Reading nanobody mutations against a thioredoxin domain

The target is a thioredoxin domain-containing protein from Aspergillus: MDQLNSKQEINDAIAKHGSFVLMFTAVWSDVGNITKRNYERIGAKHPTVYMAWVSTDDHPELAEEWGFTAIPSTVAYKNGTKVDYFVGPQYLDEQVEEFIKKTL

The starting nanobody, numbered sequentially along its chain: EVQVVESGGGLVQPGGSLRLSCAASGFTSSITGWNIGWYRQAPGNQHERVAIILSGGAANYPDSVKGRFTISRDNAKNTGYLQMNSLKSEDTAVYYCATIVVTRDGTYYYYWGQGTQVTVSS

In silico complex, binder last:
Amino acid sequence: MDQLNSKQEINDAIAKHGSFVLMFTAVWSDVGNITKRNYERIGAKHPTVYMAWVSTDDHPELAEEWGFTAIPSTVAYKNGTKVDYFVGPQYLDEQVEEFIKKTL
Amino acid sequence: EVQVVESGGGLVQPGGSLRLSCAASGFTSSITGWNIGWYRQAPGNQHERVAIILSGGAANYPDSVKGRFTISRDNAKNTGYLQMNSLKSEDTAVYYCATIVVTRDGTYYYYWGQGTQVTVSS
């Protein structure tokens, strides 16, 4: 899963990809790491969905600009438009699958 | 609910020292732990993490401050500290404390203080 490090990189990804899942988390968050691995595993079934993450430890201002004060936080974009978000860990395969499908 | 207040900023000469404090309050019974992070922002620059200490006591620093800055915590007072030694003009910034609480579901929530100015100038 790619790491994005600027507002421009995020906006470029939104513009470039018809289906995009963006996660805000930190490397020290055990539940964030579990959630990120679940998206990578389930995301392999959806190869047209681009997935990336932003480190809130490295870029707290990006998390704030996107309106998140909690991690993990996950955002769904479809054709350049935010269509949903979820705050908290995501442990269940069907939960992750349903969120990815919102981008399709 | 959780409130965070920084203190200890000021004007100091190069080579000097300051100790910042980060007092947290308003912890609820749903909070199972908390981390303390110190961040800084100089005009025209992005935020930089200068220290983090986890609930278990593990601390991490970027190379720019390693060996000069020390983060610590007093759990009885819900307070974190940043000891800043051998200060340089490059350390001039507003310093922000984050209290990063974790709840029973494992979600981490960031609570920020207002910032405290540190100025290193001769």
């Amino acid at each position: 899963m790619d790491q994005l490090n600027s507002k421009q990189e995020i906006n470029d990804a939104i513009a470039k990809h018809g289906s995009f899942v963006l996660m805000f988390t930190a490397v020290w968050s055990d539940v964030g790491n579990i959630t990120k691995r679940n998206y990578e595993r389930i995301g392999a079934k959806h190869p047209t969905v681009y997935m990336a993450w932003v480190s809130t430890d490295d870029h707290p201002e990006l998390a704030e600009e996107w309106g998140f004060t909690a991690i993990p936080s996950t955002v769904a974009y479809k054709n350049g438009t935010k269509v949903d978000y979820f705050v908290g860990p995501q442990y269940l395969d069907e939960q992750v699958e349903e969120f990815i499908k919102k981008t399709l | 609910e959780v409130q965070v207040v920084e203190s200890g900023g000021g004007l100091v000469q190069p080579g000097g020292s300051l100790r910042l404090s980060c007092a947290a309050s308003g912890f609820t019974s749903s909070i199972t732990g908390w981390n303390i992070g110190w961040y800084r922002q100089a005009p025209g620059n992005q935020h930089e993490r200068v220290a983090i200490i986890l609930s278990g006591g593990a601390a991490n620093y970027p190379d720019s401050v390693k060996g000069r800055f020390t983060i610590s915590r007093d759990n009885a007072k819900n307070t974190g500290y940043l000891q800043m030694n051998s200060l340089k003009s490059e350390d001039t910034a507003v310093y922000y404390c984050a209290t990063i609480v974790v709840t029973r579901d494992g979600t981490y929530y960031y609570y920020w203080g207002q910032g405290t100015q540190v100025t290193v100038s001769s």

Every structure described here, and every gain, loss or lack of change in binding, is a computational estimate rather than a measurement.

1. T107Q changes a residue in the binder's CDR3 loop that rests against target G88. Is it affinity-enhancing, affinity-reducing or affinity-neutral relative to the parent, meaning the best design so far? Prediction: strongly affinity-reducing, so the starting design remains the parent. The mutant cannot be placed reliably on the target. The longer glutamine may fit poorly where threonine lies close to the target's backbone.

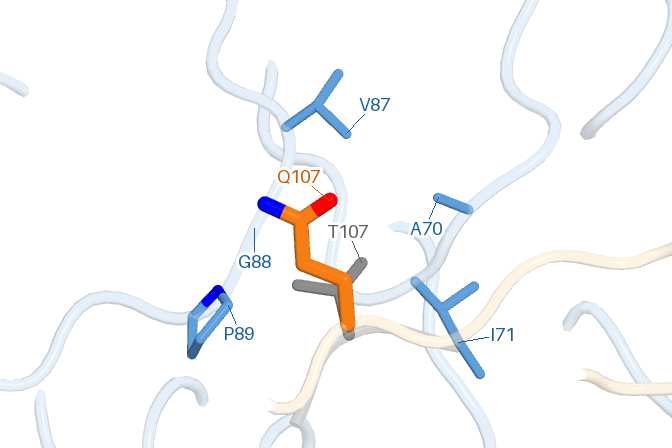
T107Q is shown with the old side chain gray, the new one orange, and target residues including G88 and P89 blue. Here and below, any dashes link polar atoms that lie close in one sampled model; a bond that most other predictions lack is treated as absent in the text.

2. T107I/Y110F alters the same threonine along with CDR3's Y110, which touches target W28, T56, T69 and I71, hydrogen-bonds to T56, and pairs backbones with T69. Would you classify this mutant as affinity-enhancing, affinity-reducing or neutral? Prediction: affinity-reducing, by a wide margin. No dependable complex emerges. Both mutations remove a hydroxyl, so lost hydrogen bonding is plausible, but their effects cannot be separated.

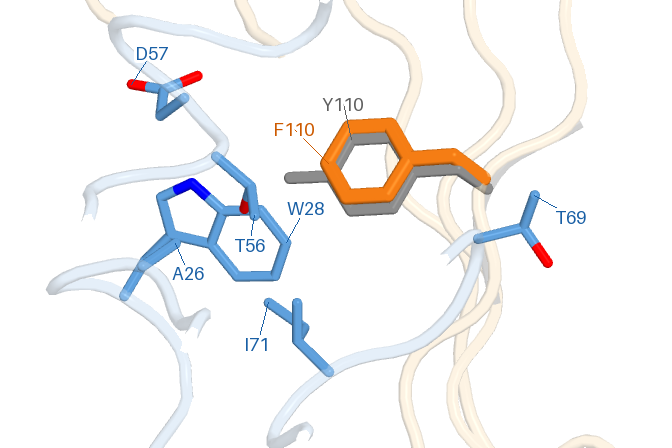
Y110F is overlaid on the parent's pose beside target W28, T56, T69 and I71.

3. N35W/Y110K replaces CDR1's N35, which grazes target W28, and the tyrosine lying against target W28 and I71. Does it outperform the parent at binding? Prediction: no, it underperforms badly. Its position on the target is uncertain. Lysine would bring a charge against largely nonpolar side chains, while the added tryptophan could crowd target W28.

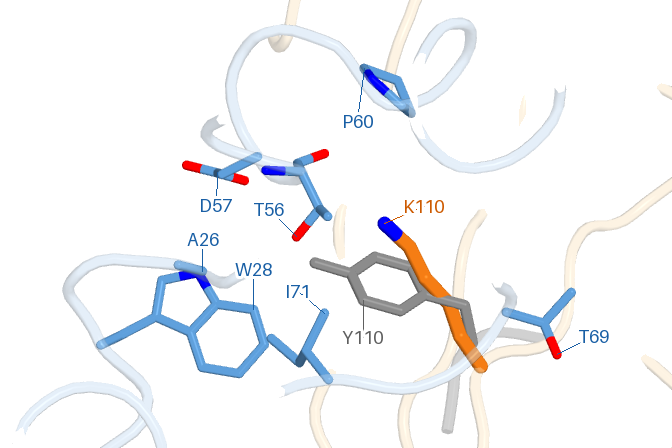
Y110K is overlaid on the parent's pose near target W28, T56 and D57.

4. L54V/Y108N shrinks two binder residues that contact target W28, one in CDR2 and one in CDR3. Y108 also touches target S29 and I71, sharing a backbone hydrogen bond with the latter. What is the expected binding outcome? Prediction: probably diminished binding. N108 retains the W28 and I71 contacts and hydrogen-bonds to S29, but V54 has no lasting contact. The new polar bond may not repay the lost hydrophobic surface.

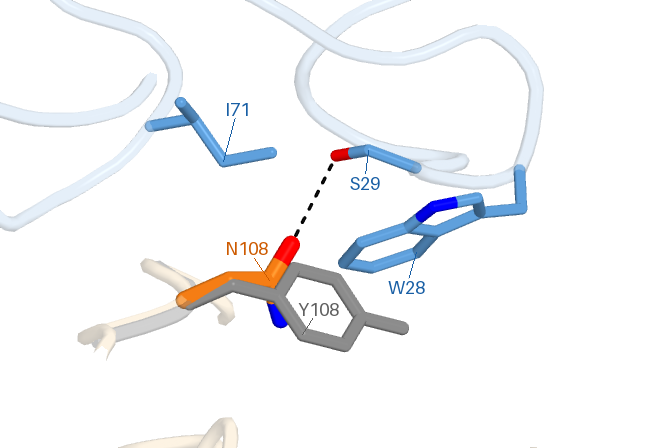
Y108N appears with target W28, S29 and I71.

5. I100R/Y110L swaps two CDR3 residues that both lean on target W28. What is your call: keep, cut or indifferent? Prediction: cut; modelled binding worsens sharply. No trustworthy arrangement of the two proteins is found. Arginine may be costly to bury in isoleucine's place, and leucine offers neither tyrosine's flat ring nor its hydroxyl.

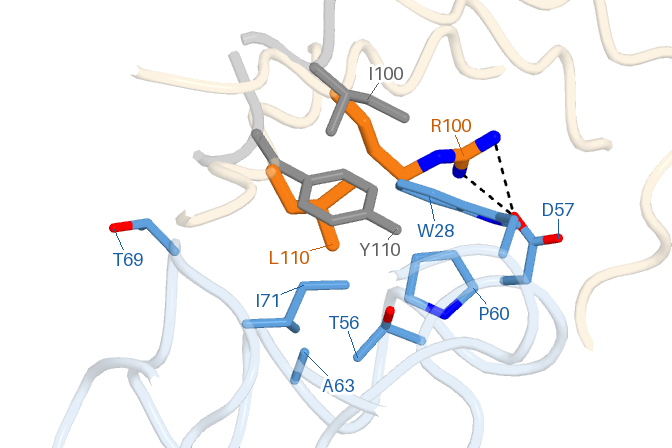
I100R/Y110L appears with target residues including W28, T56, D57 and I71.

6. Y110N changes only the tyrosine that spans target W28, T56, T69 and I71. Would this mutant bind any differently from the parent? Prediction: yes, much more weakly. It has no well-defined binding pose. This single mutation shows that position 110 matters in its own right, and suggests that a small hydrogen-bonding group cannot replace tyrosine's reach and surface.

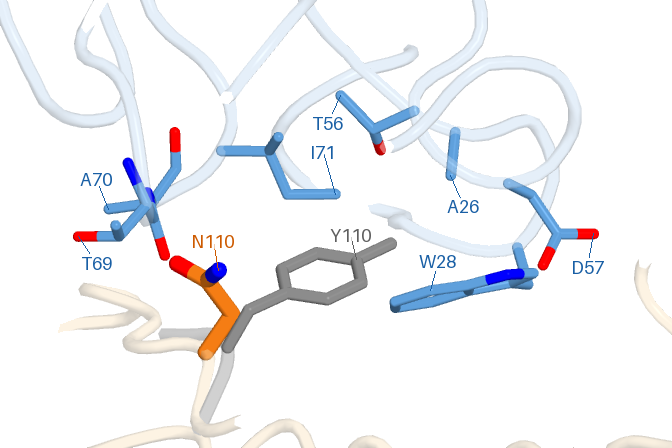
Y110N is overlaid on the parent's pose among target W28, T56, T69 and I71.

7. N35M/Y110I puts nonpolar side chains at binder N35, at the edge of target W28, and Y110, the hydrogen-bond partner of target T56. Does it enhance affinity, reduce it or leave it alone? Prediction: it reduces affinity greatly. The complex is too uncertain to read contacts from. Hydrophobicity alone may be insufficient at 110, although the methionine could also contribute.

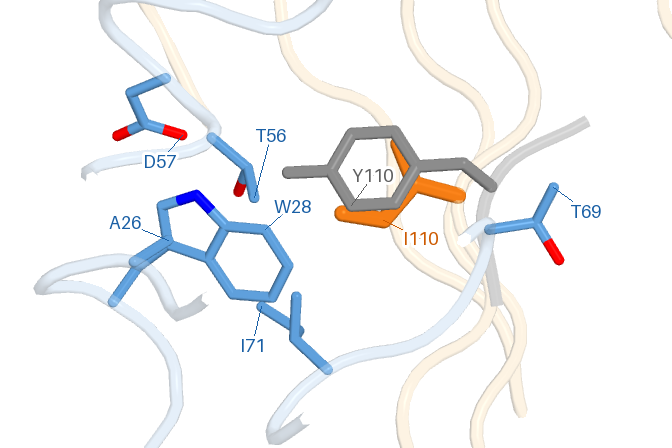
Y110I is drawn near target W28, T56, T69 and I71.

8. S55I replaces a CDR2 serine that has no consistent contact with the target. Is this mutant affinity-enhancing, affinity-reducing or neutral? Prediction: strongly affinity-enhancing, and it becomes the parent. I55 makes no consistent contact either, so direct interactions do not explain the gain. One possibility is that the branched side chain steadies CDR2, whose I52 and L54 meet target W28.

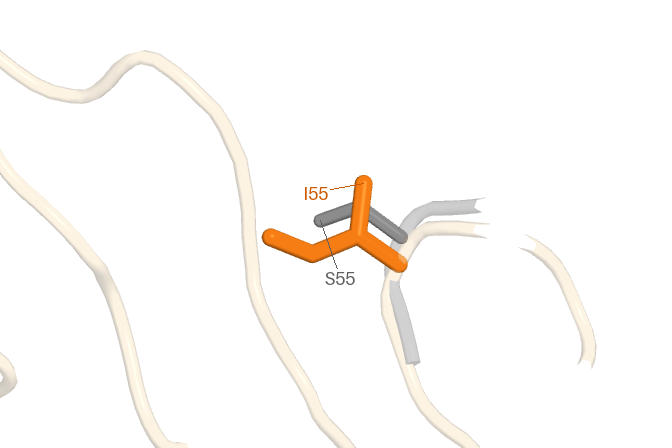
S55I is shown with no target residue near enough to draw.

9. Y109V/Y110H, made with S55I now in place, changes adjacent CDR3 tyrosines: Y109 covers target A70, and Y110 reaches target W28 and T56. Does it bind better than the parent? Prediction: no, it falls far short. No reliable pose results. Both replacements are smaller, which may loosen CDR3 where it runs along target residues 69 to 71.

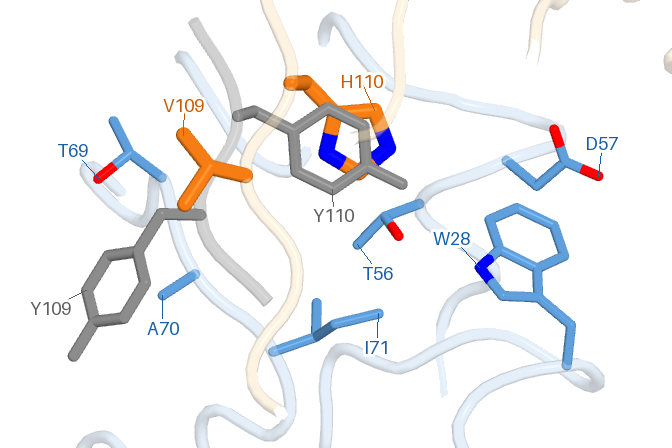
Y109V/Y110H appears with target W28, T56, T69, A70 and I71.

10. G106Y adds a large ring at a CDR3 glycine that only brushes target V31. What binding outcome would you expect? Prediction: probably much diminished binding. Y106 does settle against target V31 and P89, but binder Y110 loses its packing against target W28 and T69. The ring, or the loss of glycine's backbone freedom, may shift the loop, trading central contacts for peripheral ones.

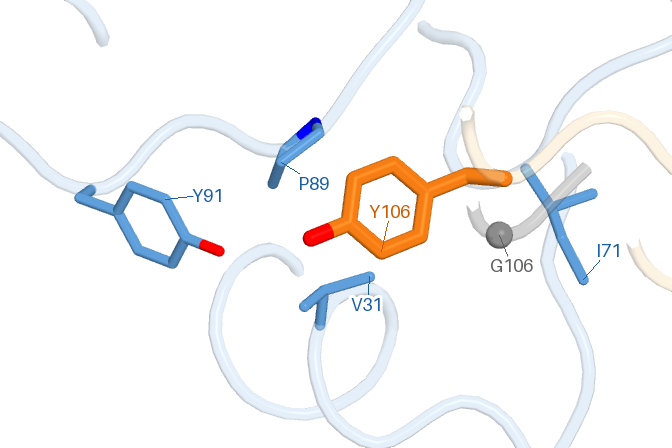
G106Y is shown near target V31, I71, P89 and Y91, with the parent overlaid on the mutant's pose.

11. L54I/Y108F makes conservative changes to binder L54, which touches target W28, and Y108, which touches target W28, S29 and I71. Keep, cut or indifferent? Prediction: cut; computed binding worsens. Both new residues retain those partners, and framework H47 gains contact with target P60, so the contacts offer no clear explanation. Leucine's exact shape or tyrosine's hydroxyl may matter.

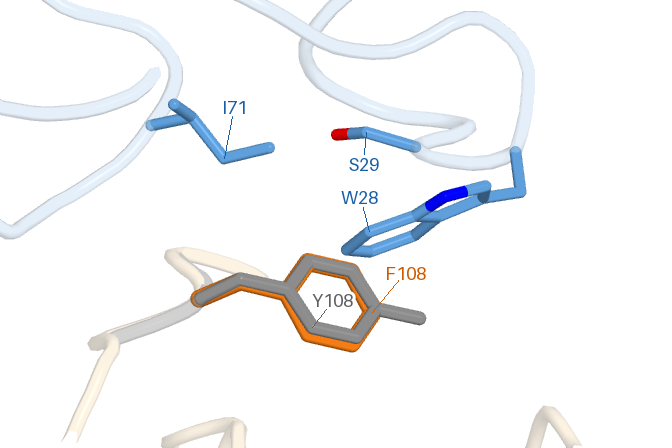
Y108F is drawn beside target W28, S29 and I71.

12. Y108F/Y110N alters the two binder tyrosines whose backbones hydrogen-bond to target I71 and T69, respectively. Would binding differ from the parent's? Prediction: yes, it would be far weaker. The mutant finds no convincing placement. Y110N was damaging alone in the earlier parent and could account for this; backbone bonds probably depend on side chains to hold them in register.

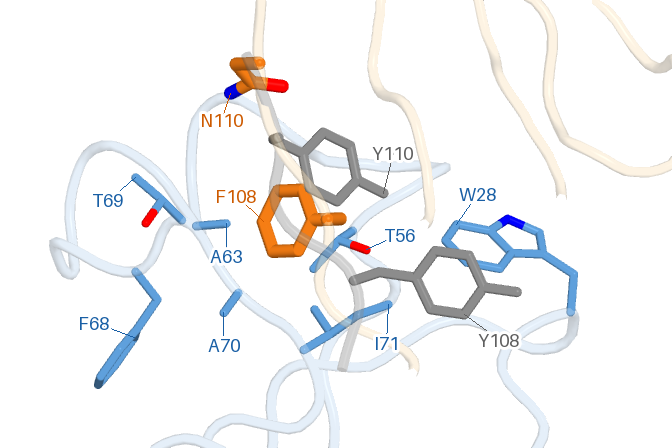
Y108F/Y110N appears with target residues including W28, T56, T69 and I71.

13. N35V/T107I makes two lightly engaged binder positions nonpolar. N35 skims target W28, while T107 in this parent only skims target V31, A70, I71, G88 and P89. Which category fits: affinity-enhancing, affinity-reducing or affinity-neutral? Prediction: severely affinity-reducing. The binding geometry is unresolved. All three mutants lacking T107 fare poorly, hinting at limited room there, though N35V may share responsibility.

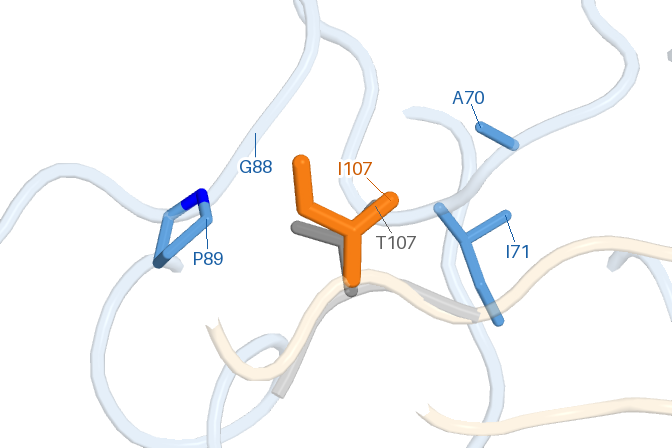
T107I is drawn with target A70, I71, G88 and P89.

14. N35V/G56D combines the same CDR1 mutation, at the fringe of target W28, with a change to a CDR2 glycine that has no stable target contact. How would you classify its effect on affinity: enhancing, reducing or neutral? Prediction: strongly reducing. Neither new residue engages the target steadily; binder H47 gains packing against target P60, while Y110 loses it against target T69. These shifts leave the cause unclear, and either mutation might disturb the binder's own loops.

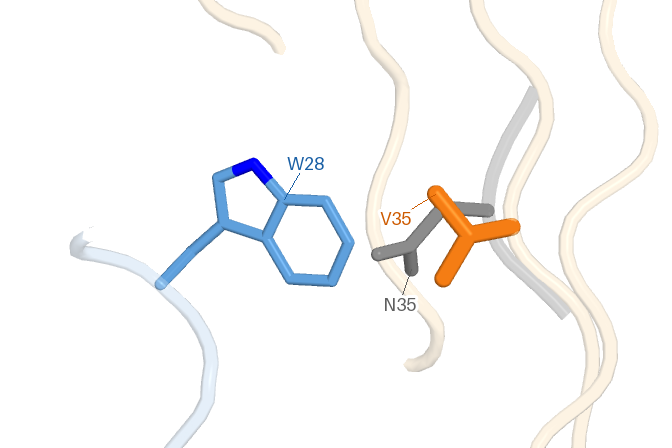
N35V is shown with target W28.

15. I52P/Y110S replaces two residues bordering target W28, one from CDR2 and one from CDR3. Does this mutant outperform the parent? Prediction: no, its expected binding is far poorer. No credible bound structure is obtained. Serine's hydroxyl probably cannot reach as far as tyrosine's, and proline may distort the CDR2 backbone.

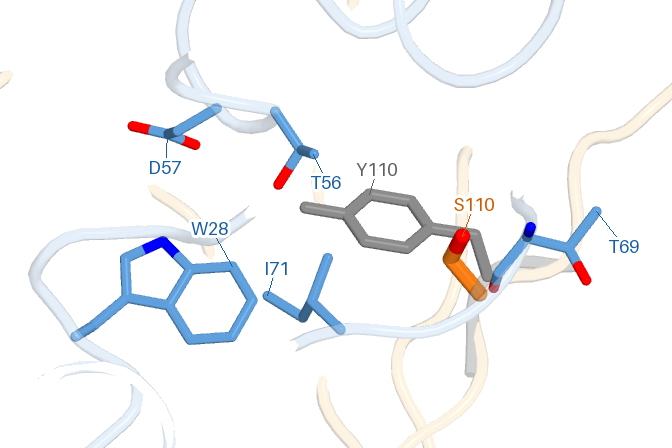
Y110S is overlaid on the parent's pose near target W28, T56, T69 and I71.

16. Y110M puts a flexible, nonpolar chain where the binder's ring meets target W28, T56, T69 and I71. What should happen to binding? Prediction: probably a large decrease. The mutant's placement is unreliable. With no second mutation involved, this is more direct evidence that a sizeable hydrophobic side chain is not enough at 110.

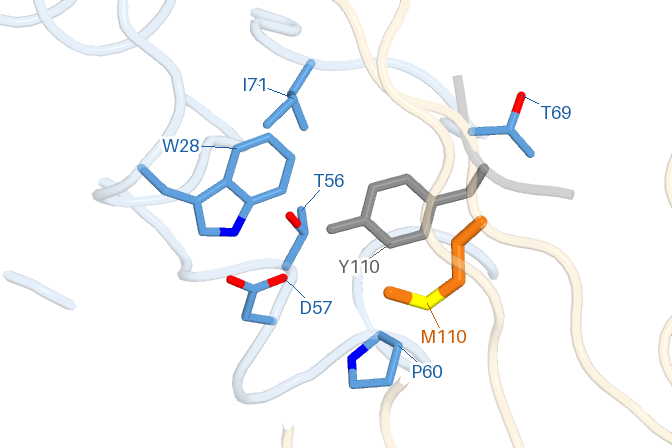
Y110M appears among target W28, T56, P60, T69 and I71.

17. G56N/V102L enlarges one residue in CDR2 and one in CDR3, neither in regular contact with the target. What is the call: keep, cut or indifferent? Prediction: keep; modelled binding improves, and both mutations join S55I in the parent. Neither new side chain makes a steady contact, but framework Q46 gains a hydrogen bond to target E61. Binder Y110 loses its packing against target T69 while keeping their backbone bond, so that packing appears dispensable. The benefit is presumably indirect and cannot be assigned to either mutation.

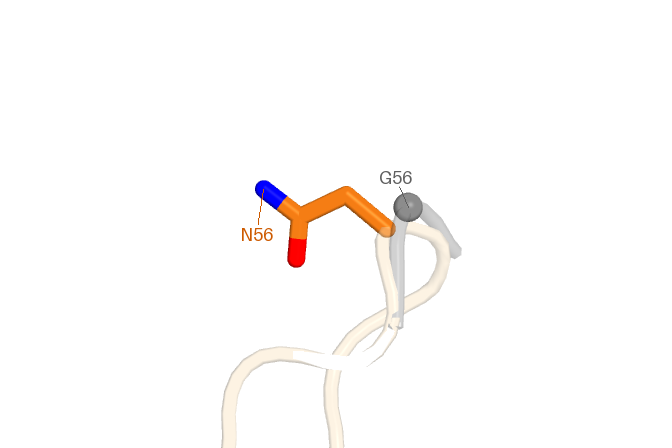
G56N is shown with no target residue within drawing distance.

18. Y110Q replaces a tyrosine that now lies against target W28, T56 and I71, with hydrogen bonds to T56, including its backbone, and to the backbone of T69. Would the mutant bind any differently from the parent? Prediction: yes, far more weakly. No clear pose emerges. Glutamine can form hydrogen bonds, but probably lacks the rigid, broad surface needed here.

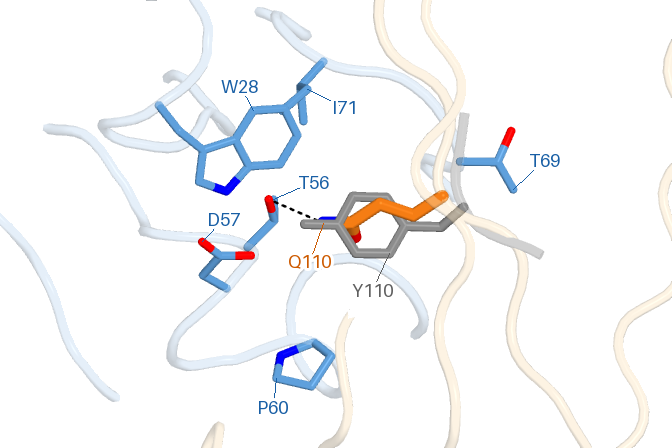
Y110Q is drawn with target W28, T56, D57, T69 and I71.

19. I100L/Y109S changes the CDR3 residues resting on target W28 and A70, respectively. Is it affinity-enhancing, affinity-reducing or affinity-neutral? Prediction: heavily affinity-reducing, so the parent stands. The complex cannot be modelled with confidence. Serine may leave target A70 uncovered, and leucine's different branching may suit target W28 less well; either could be responsible.

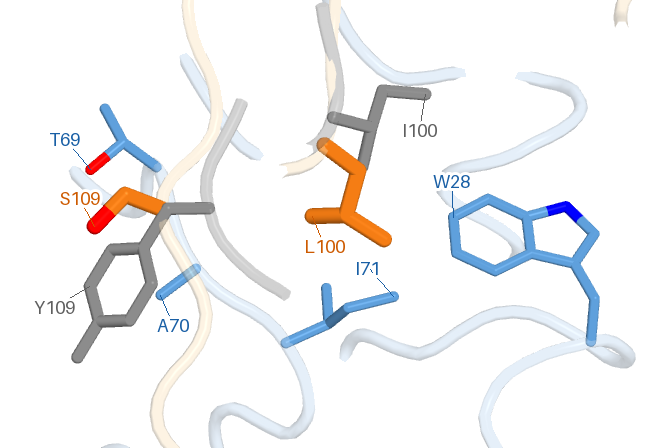
I100L/Y109S is overlaid on the parent's pose beside target W28, T69, A70 and I71.

The best design overall is S55I/G56N/V102L, which has a confidently modelled interface and is predicted to bind far better than the start: EVQVVESGGGLVQPGGSLRLSCAASGFTSSITGWNIGWYRQAPGNQHERVAIILINGAANYPDSVKGRFTISRDNAKNTGYLQMNSLKSEDTAVYYCATIVLTRDGTYYYYWGQGTQVTVSS

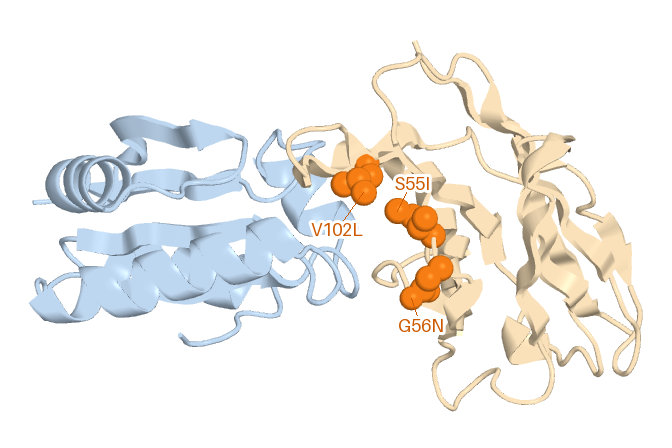
The whole final complex shows the target in pale blue and the binder in pale orange, with the side chains of S55I/G56N/V102L as orange spheres.

For this target, the predictions favor a binder that surrounds target W28 with the aliphatic side chains of I52, L54 and I100 and the rings of Y108 and Y110. CDR3 also follows a target loop, with Y108 and Y110 pairing backbones with target I71 and T69 while Y109 covers target A70. The case for tyrosine is strongest at 110, where ring packing and hydrogen bonding to target T56 come together and every mutant lacking it fares much worse.

The modelled framework supplies a second patch, untested by mutation. Positively charged R49 forms salt bridges with target D57 and D58, aromatic Y39 and W112 lie against target P60, and polar Q46 and H47 meet target E61.

The predictions favor preserving these contacts, with isoleucine at binder position 55 and the N56/L102 pair outside the direct interface. They disfavor replacing Y110, placing glutamine at 107 or adding tyrosine at 106. Mutations at binder positions 35, 52, 54, 100, 108 and 109 also look unfavorable, though that evidence comes only from double mutants.